# Interface variants of a minibinder against a barstar domain protein

## Starting design and pose

The starting design was a helical minibinder of 93 residues, modelled against a barstar (barnase inhibitor) domain-containing protein from Actinomycetes. All structures and outcomes were computed, and none was confirmed by experiment.

Target sequence: MASGPDALDRRYGQGVRTDRQGRADQPWQRRWTWNRGILDLWFTGRPTEPNLWARYDRRLRHEWAGVAPAHRQFDVPDQPAGTAFDLDGRFVTDVEGFYCAIGEAINGPGGYFGWNLDALHDRLRGRWGAQAPFRLVWHASAVARQHLVAGYDRHRNAPAVTLDSLLQMFAEHGVEVDLR

Starting binder sequence: MSFDELMEELYELIEEFVEIVEKDPPDKKKVSKIVKKIVSVSEQLIDILKNEGGTEEDKKDVGHAIFMAIYLASGFPGDALDKIIKAYAKLMQ

Modelled complex:
């Protein structure tokens, strides 16, 4: 397989845009468009309701988590060490859902806390809402237990990210996880 | 450069960024370099909108392009993502 997640995003939305202000479409307007529903939503401001991402498939969840940093506030300090964050696990049926859910657990609706393991590791060091050590109360964790299982993840063309591997990473970086 | 010419340049840079991030592993020096170019072009577009005017759709077009850059940068540690987010904040103020 030659393509991965990155190959999919630049080919989406080669649709024709309505000419704005009566002008003919410009060449760049047809080259590359992302899912306009997500972009339009985020352009109006940060979401105020959690779990809006849950209705999307894995690809769109990945896009959601990827644009979530757009509304970061740089002058807001991290929550104090030892803070407990509530992760809503009801919709964590894939690793993309996990990144969406933890972003909201730490930073509220539409929040961001990384969208791959390298980014997550960097965010655990602070300046993104929380700094290890902290606690994560993972509600409805049975959903992740059922879905984040060993195997090959054909969507990512990589070994699956499992719940146990996430728990190990959290433990190694000072995050106490309380599975509920 | 005109608004449309800068938008074309921005989309070319975004395509280049996609090619950079598709490498396994991506060359981090190339990421830093392409992000600086994207921020520079984005800031020129923002200056046009503020100084010469533009439609709400023009502003949205710039914002959508910056979102693509944010998405591509979101998987990396370091200050590259911060720079792009700050450009978006400038667009929105």
């Amino acid at each position: 397989m030659a393509s991965g997640p990155d190959a999919l995003d630049r080919r989406y939305g080669q649709g024709v845009r309505t000419d704005r202000q009566g002008r003919a479409d410009q060449p760049w307007q047809r080259r590359w468009t992302w899912n306009r529903g997500i972009l339009d939503l985020w352009f109006t401001g940060r979401p105020t309701e959690p779990n809006l991402w849950a209705r999307y498939d894995r690809r769109l969840r990945h896009e959601w988590a990827g644009v979530a940093p757009a509304h970061r506030q740089f002058d807001v300090p991290d929550q104090p060490a030892g803070t407990a964050f509530d992760l809503d696990g009801r919709f964590v049926t894939d690793v993309e859902g996990f990144y969406c859910a933890i972003g909201e657990a730490i930073n509220g609706p539409g929040g961001y806390f990384g969208w791959n393991l390298d980014a997550l590791h960097d965010r655990l060091r602070g300046r993104w809402g929380a700094q290890a050590p902290f606690r994560l109360v993972w509600h409805a964790s049975a959903v992740a237990r059922q879905h984040l299982v060993a195997g090959y993840d054909r969507h990512r063309n990589a070994p699956a990210v499992t719940l146990d591997s996430l728990l190990q990473m959290f433990a190694e970086h000072g995050v106490e996880v309380d599975l509920r | 450069m005109s608004f449309d010419e800068l938008m074309e340049e921005l989309y070319e840079l975004i395509e280049e960024f996609v090619e950079i991030v598709e490498k396994d592993p991506p060359d981090k020096k190339k990421v830093s370099k392409i992000v600086k170019k994207i921020v520079s072009v984005s800031e020129q577009l923002i200056d046009i909108l503020k100084n010469e005017g533009g439609t709400e759709e023009d502003k949205k077009d710039v914002g959508h392009a910056i979102f693509m850059a944010i998405y591509l940068a979101s998987g990396f540690p370091g200050d590259a993502l911060d720079k792009i987010i700050k450009a978006y904040a400038k667009l929105m103020q």

Binder helix 1 laid M7, Y11 and E15 against a patch formed by target W28 and W32. Helix 3 ran from salt bridges with target arginines to a largely hydrophobic surface, where binder F67 met target L39, W42, F43 and A70. The following loop passed target D122, and helix 4 covered target P69, R72 and F74. Below, residues belong to the binder unless labelled as the target's.

## Helix 3 and the tryptophan patch

The first candidate combined E57D and S74A, which made the design bind the target better in the prediction. The shorter D57 gave up salt bridges with target R17 and R36. A74 replaced the serine's hydrogen bond to the backbone of target G66 with nonpolar contact, keeping its own backbone bonds to target Y112 and R123. A methyl group may suit this spot beside target W115, although neither mutation was tested alone. Both were carried forward.

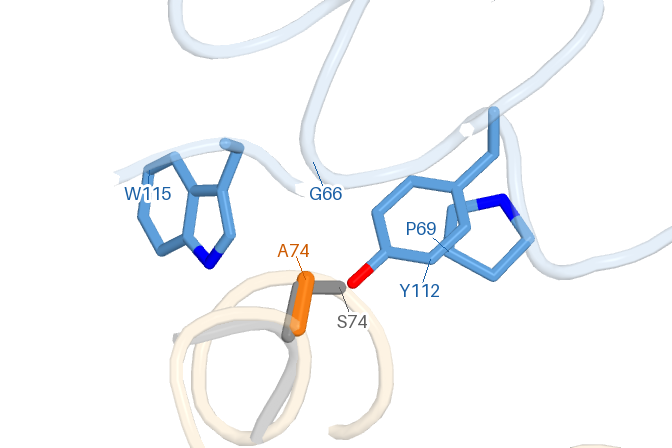
S74A beside target G66, Y112 and W115, with the old side chain in gray, the new one in orange and target residues in blue. The close-ups each come from a single predicted structure, whose polar contacts are dashed; the description keeps to bonds found in a majority of the models.

The Y11K and D57Y variant was predicted to bind worse. Y11 had touched both target W28 and W32, whereas K11 lay against target Q26 and W28, and the pose shifted. Position 57 made no lasting contact before or after, so losing the ring at position 11 was the likelier cause.

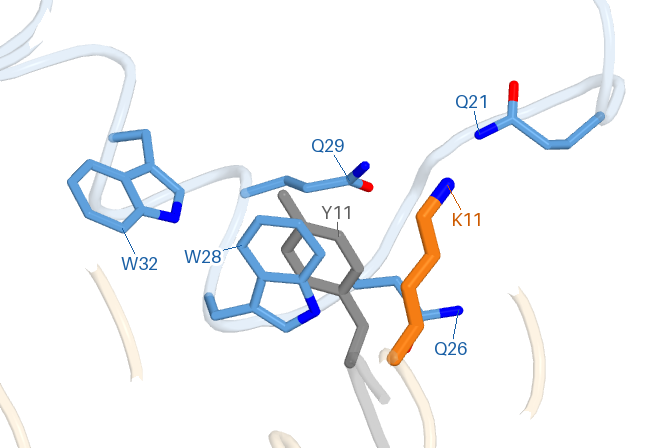
Y11K with target Q26, W28 and W32.

E8S with M68L yielded predicted binding comparable to that of the best design so far, and the pair was not kept. S8 lost the glutamate's contact with target W28, while L68 met target W32 and W34 as methionine had. The first contact appeared dispensable, and leucine seemed an adequate hydrophobic substitute.

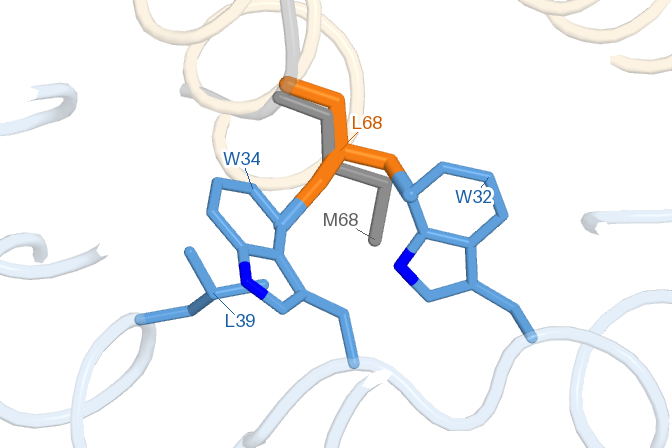
M68L with target W32, W34 and L39.

Under M68F, modelled binding was worse. The ring touched target W28 and W32 instead of W32 and W34, and Y71 lost its hydrogen bond to target H62. Since leucine had been tolerated, the bulk and rigidity of phenylalanine were probably at fault.

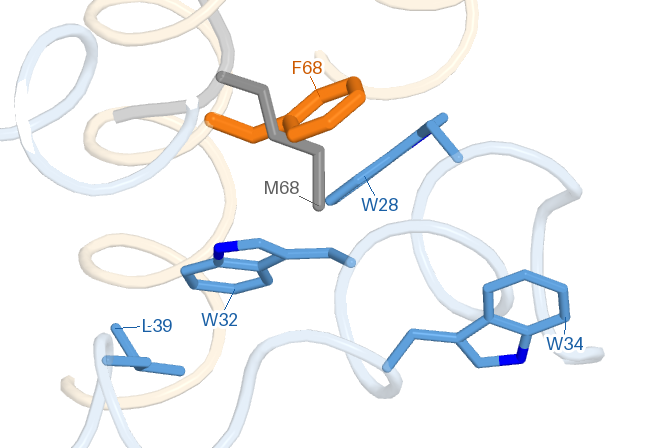
M68F among target W28, W32, W34 and L39.

In the D4W variant, predicted recognition of the target about equalled that of the best design so far. D4 had only grazed the target, and W4 rested against target W28. This added contact at the rim brought no evident benefit and was not retained.

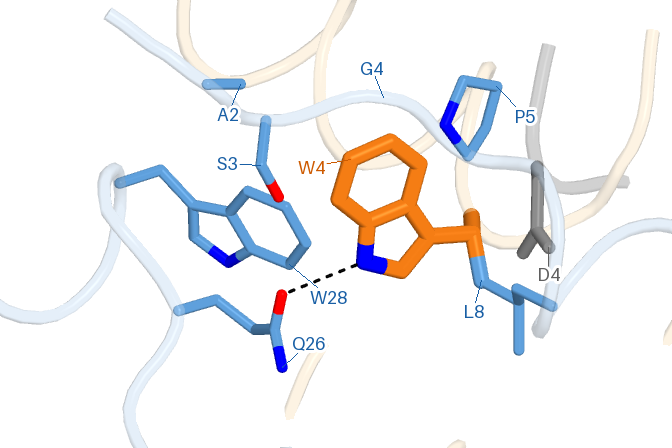
D4W near target L8, Q26 and W28.

Y11F and K60Y together made the design bind worse in the model. F11 kept target W28 but lost W32. Y60 stayed on target F43, reached R36 and hydrogen-bonded to target D40, while H64 lost its own bond to that aspartate. The tyrosine may have displaced a useful partner, but its effect could not be separated from that of Y11F.

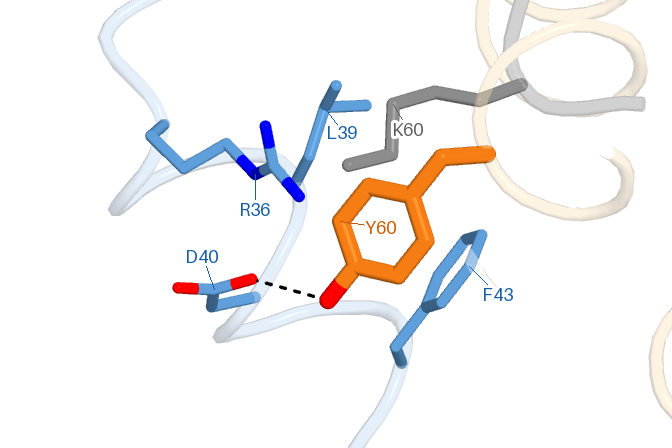
K60Y with target R36, D40 and F43.

## The hydrophobic centre and the adjoining loop

The F67M variant was predicted to bind better and became the best design so far. Methionine preserved the contacts with target L39, W42 and F43 and reached target V67 in place of A70. Its neighbour M68 also gained contact with target L39. A flexible, unbranched chain probably fitted this surface more closely than a ring.

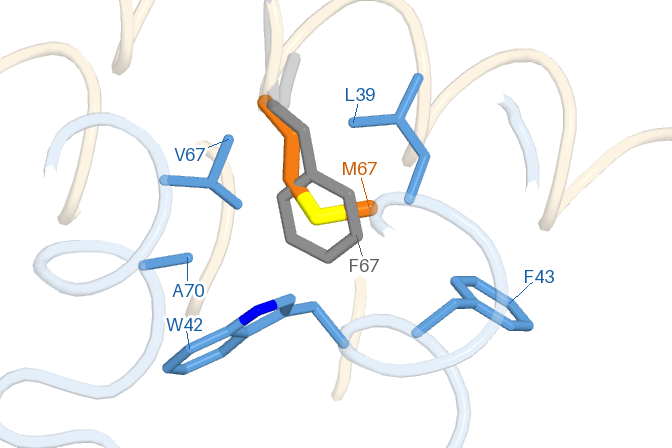
F67M among target L39, W42, F43, V67 and A70.

E8Q with G78D yielded a looser predicted binder. Q8 still touched target W28. Where glycine had only skimmed the surface, D78 formed salt bridges with target R123 and R127 and a hydrogen bond to target W128, but sat near the like charge of target D122. G75 and F76 also lost their backbone bonds to target N116 and R123. Repulsion and a disturbed loop may have outweighed the new pairings.

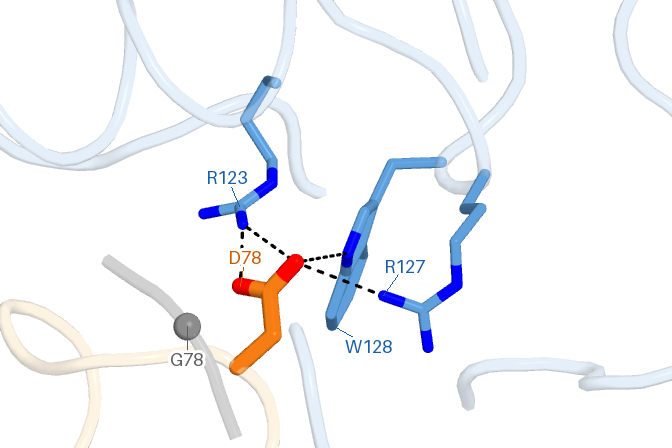
G78D with target R123, R127 and W128.

Under Y88F, computed binding was essentially unaffected, and tyrosine was retained. The ring stayed against target A70 and also touched target H71, suggesting that the hydroxyl contributed little.

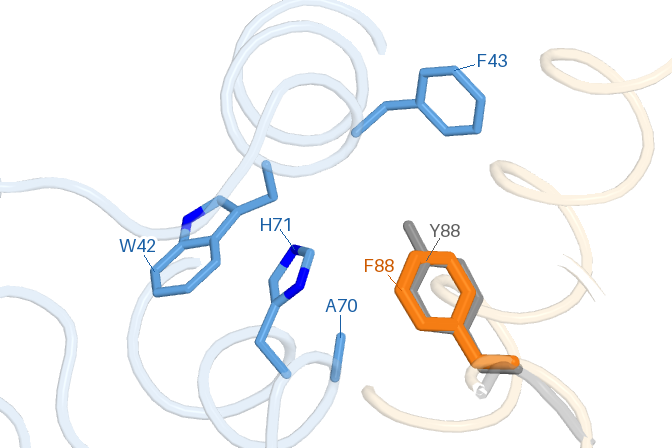
Y88F near target F43, A70 and H71.

In the F76L variant, predicted recognition improved over the best design so far, and the mutation was kept. Both residues bonded to target R123 through the backbone. Elsewhere, E12 gained a salt bridge with target R31, and D61 lost a hydrogen bond to target Q29. The local contacts did not explain the gain.

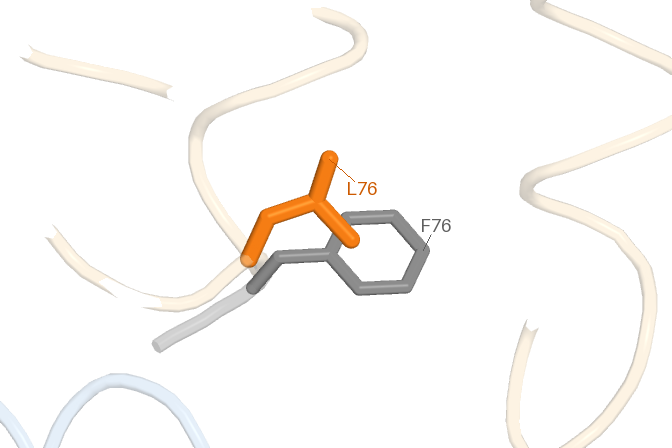
F76L in the binder, with no target residue near enough to be drawn.

Y11F and I70Q made the design bind far worse in the prediction. F11 this time kept target W28 and W32 and added R31. Q70 remained against target P69 and A70 and hydrogen-bonded to the target backbone, but M67 and Y71 both lost target V67, and K60 lost its salt bridge with target D40. An amide may have unsettled this nonpolar region, although Y11F, present in an earlier poorer candidate, could have shared the blame.

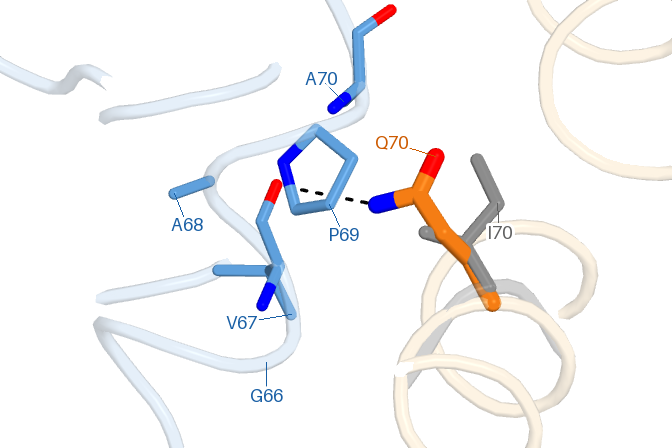
I70Q beside target V67, P69 and A70.

## The rim and the end of helix 3

The D4V and D79Y variant was predicted to bind about equally and was not adopted. V4 made firmer contact with target W28 than aspartate had, while Y79 gave up a salt bridge with target R127 and found no stable partner. The effects were either both small or cancelled out.

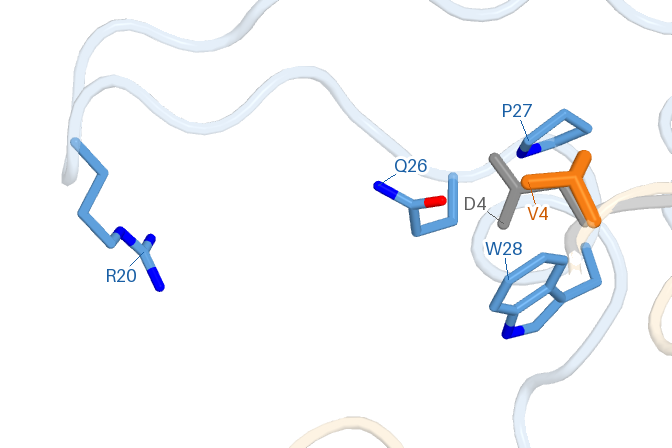
D4V near target Q26, P27 and W28.

E22D with A74E yielded a looser binder in the model. Position 22 had no persistent contact in either form. E74 formed a salt bridge with target R123, but lost alanine's contact with target G66 and its backbone bonds to target Y112 and R123. The pose shifted, suggesting that the site had too little room for glutamate.

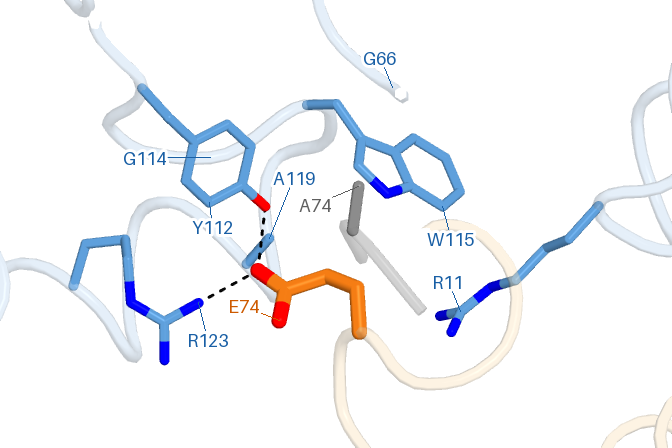
A74E among target G66, Y112, W115 and R123.

Under I14L and G78Q, predicted binding was far worse. L14 touched target W32 just as isoleucine had. Q78 reached target R123 and W128 but lost glycine's backbone bond to target D122, and M67 lost target V67 and A70. Together with the G78D candidate, this suggested that the loop needed glycine's small size or backbone freedom, since a neutral replacement also fared poorly. Neither substitution was tested alone.

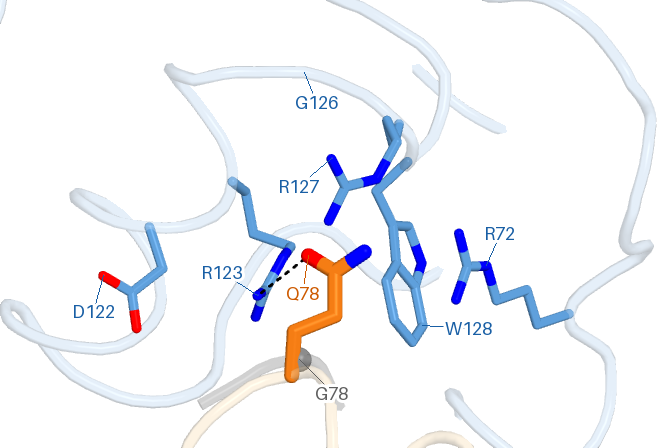
G78Q with target D122, R123 and W128.

In the V18E variant, computed recognition roughly matched that of the best design so far, and valine stayed. V18 had no stable contact in that design and E18 only brushed target W32, consistent with a tolerant edge position.

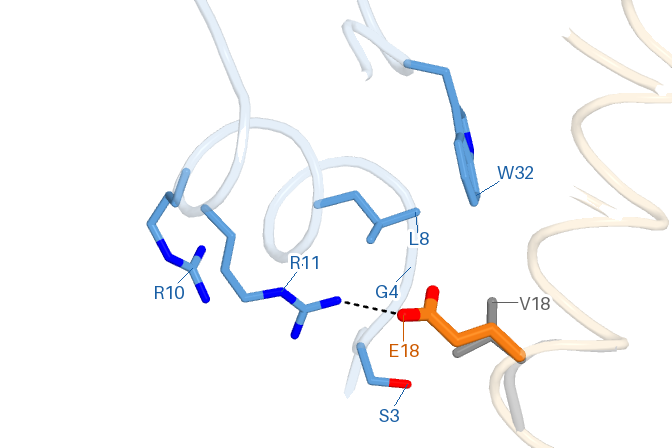
V18E near target R10, R11 and W32.

## The face formed by helices 3 and 4

M67L and I85H made the design bind far worse in the model. L67 kept target L39 and F43 but lost target W42, V67 and A70, plausibly because branched leucine lacked methionine's reach. H85 gained hydrogen bonds to the backbone of target P69, A70 and R72 while losing isoleucine's contact with target W128. Either mutation could have driven the decline.

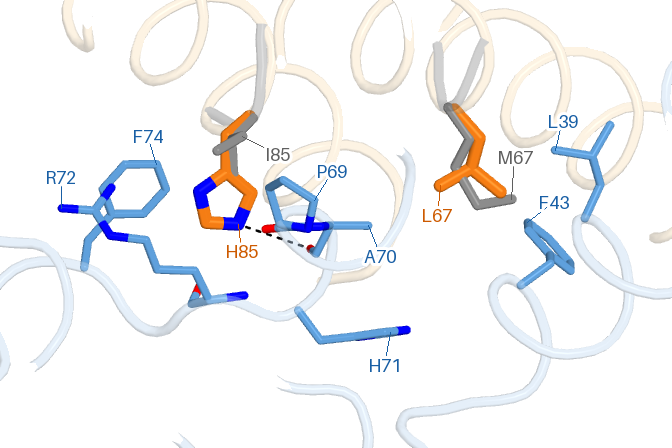
I85H and M67L with target L39, F43, P69, A70, R72 and F74.

The Y71M and I85T variant was predicted to bind better, and both mutations were kept. M71 retained target E63, G66 and V67 while releasing target W34, H62 and W115. T85 stayed on target P69 and hydrogen-bonded to target R72, but left target F74 and W128; A89 now met target F74. Smaller side chains may have let the helices seat more comfortably, though the gain belonged only to the pair.

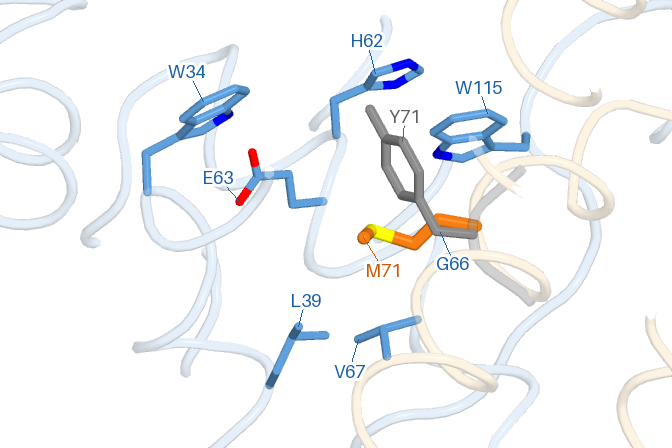
Y71M with target W34, H62, E63, G66 and V67.

## The resulting interface

The best design overall carried E57D, F67M, Y71M, S74A, F76L and I85T. Its predicted binding was far better than that of the starting design, and its interface was modelled with confidence.

Final binder sequence: MSFDELMEELYELIEEFVEIVEKDPPDKKKVSKIVKKIVSVSEQLIDILKNEGGTEDDKKDVGHAIMMAIMLAAGLPGDALDKITKAYAKLMQ

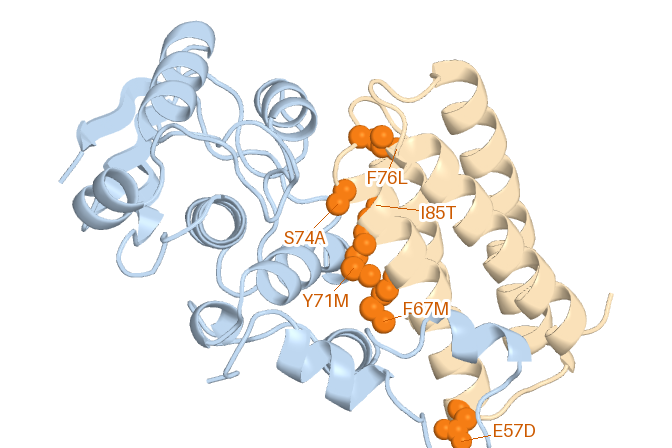
The whole final complex, with the target in pale blue, the binder in pale orange and side chains that differ from the start as orange spheres.

The predictions favored a nonpolar, adaptable face on helix 3, with M67, I70 and M71 covering the surface around target L39, F43, V67 and A70, and methionine or leucine at position 68. They also favored a small A74 and a loop containing L76 and G78, whose backbone bonded to target N116, D122 and R123. On the flanks, the best design held Y11 against target W28 and W32, paired K60 and H64 with target D40, and offered D58, D61 and D82 to target arginines, with the small polar T85 beside target R72. Among the retained mutations, only F67M and F76L were tested alone.

Positions 4, 18 and 88 tolerated the substitutions tried. The predictions disfavored phenylalanine at 67 or 68 and, on the weaker evidence of paired mutations, replacing Y11 or G78, or introducing Y60, L67, Q70, E74 or H85. New hydrogen bonds and salt bridges were generally a poor trade when they cost backbone bonds around the loop or packing in the hydrophobic centre.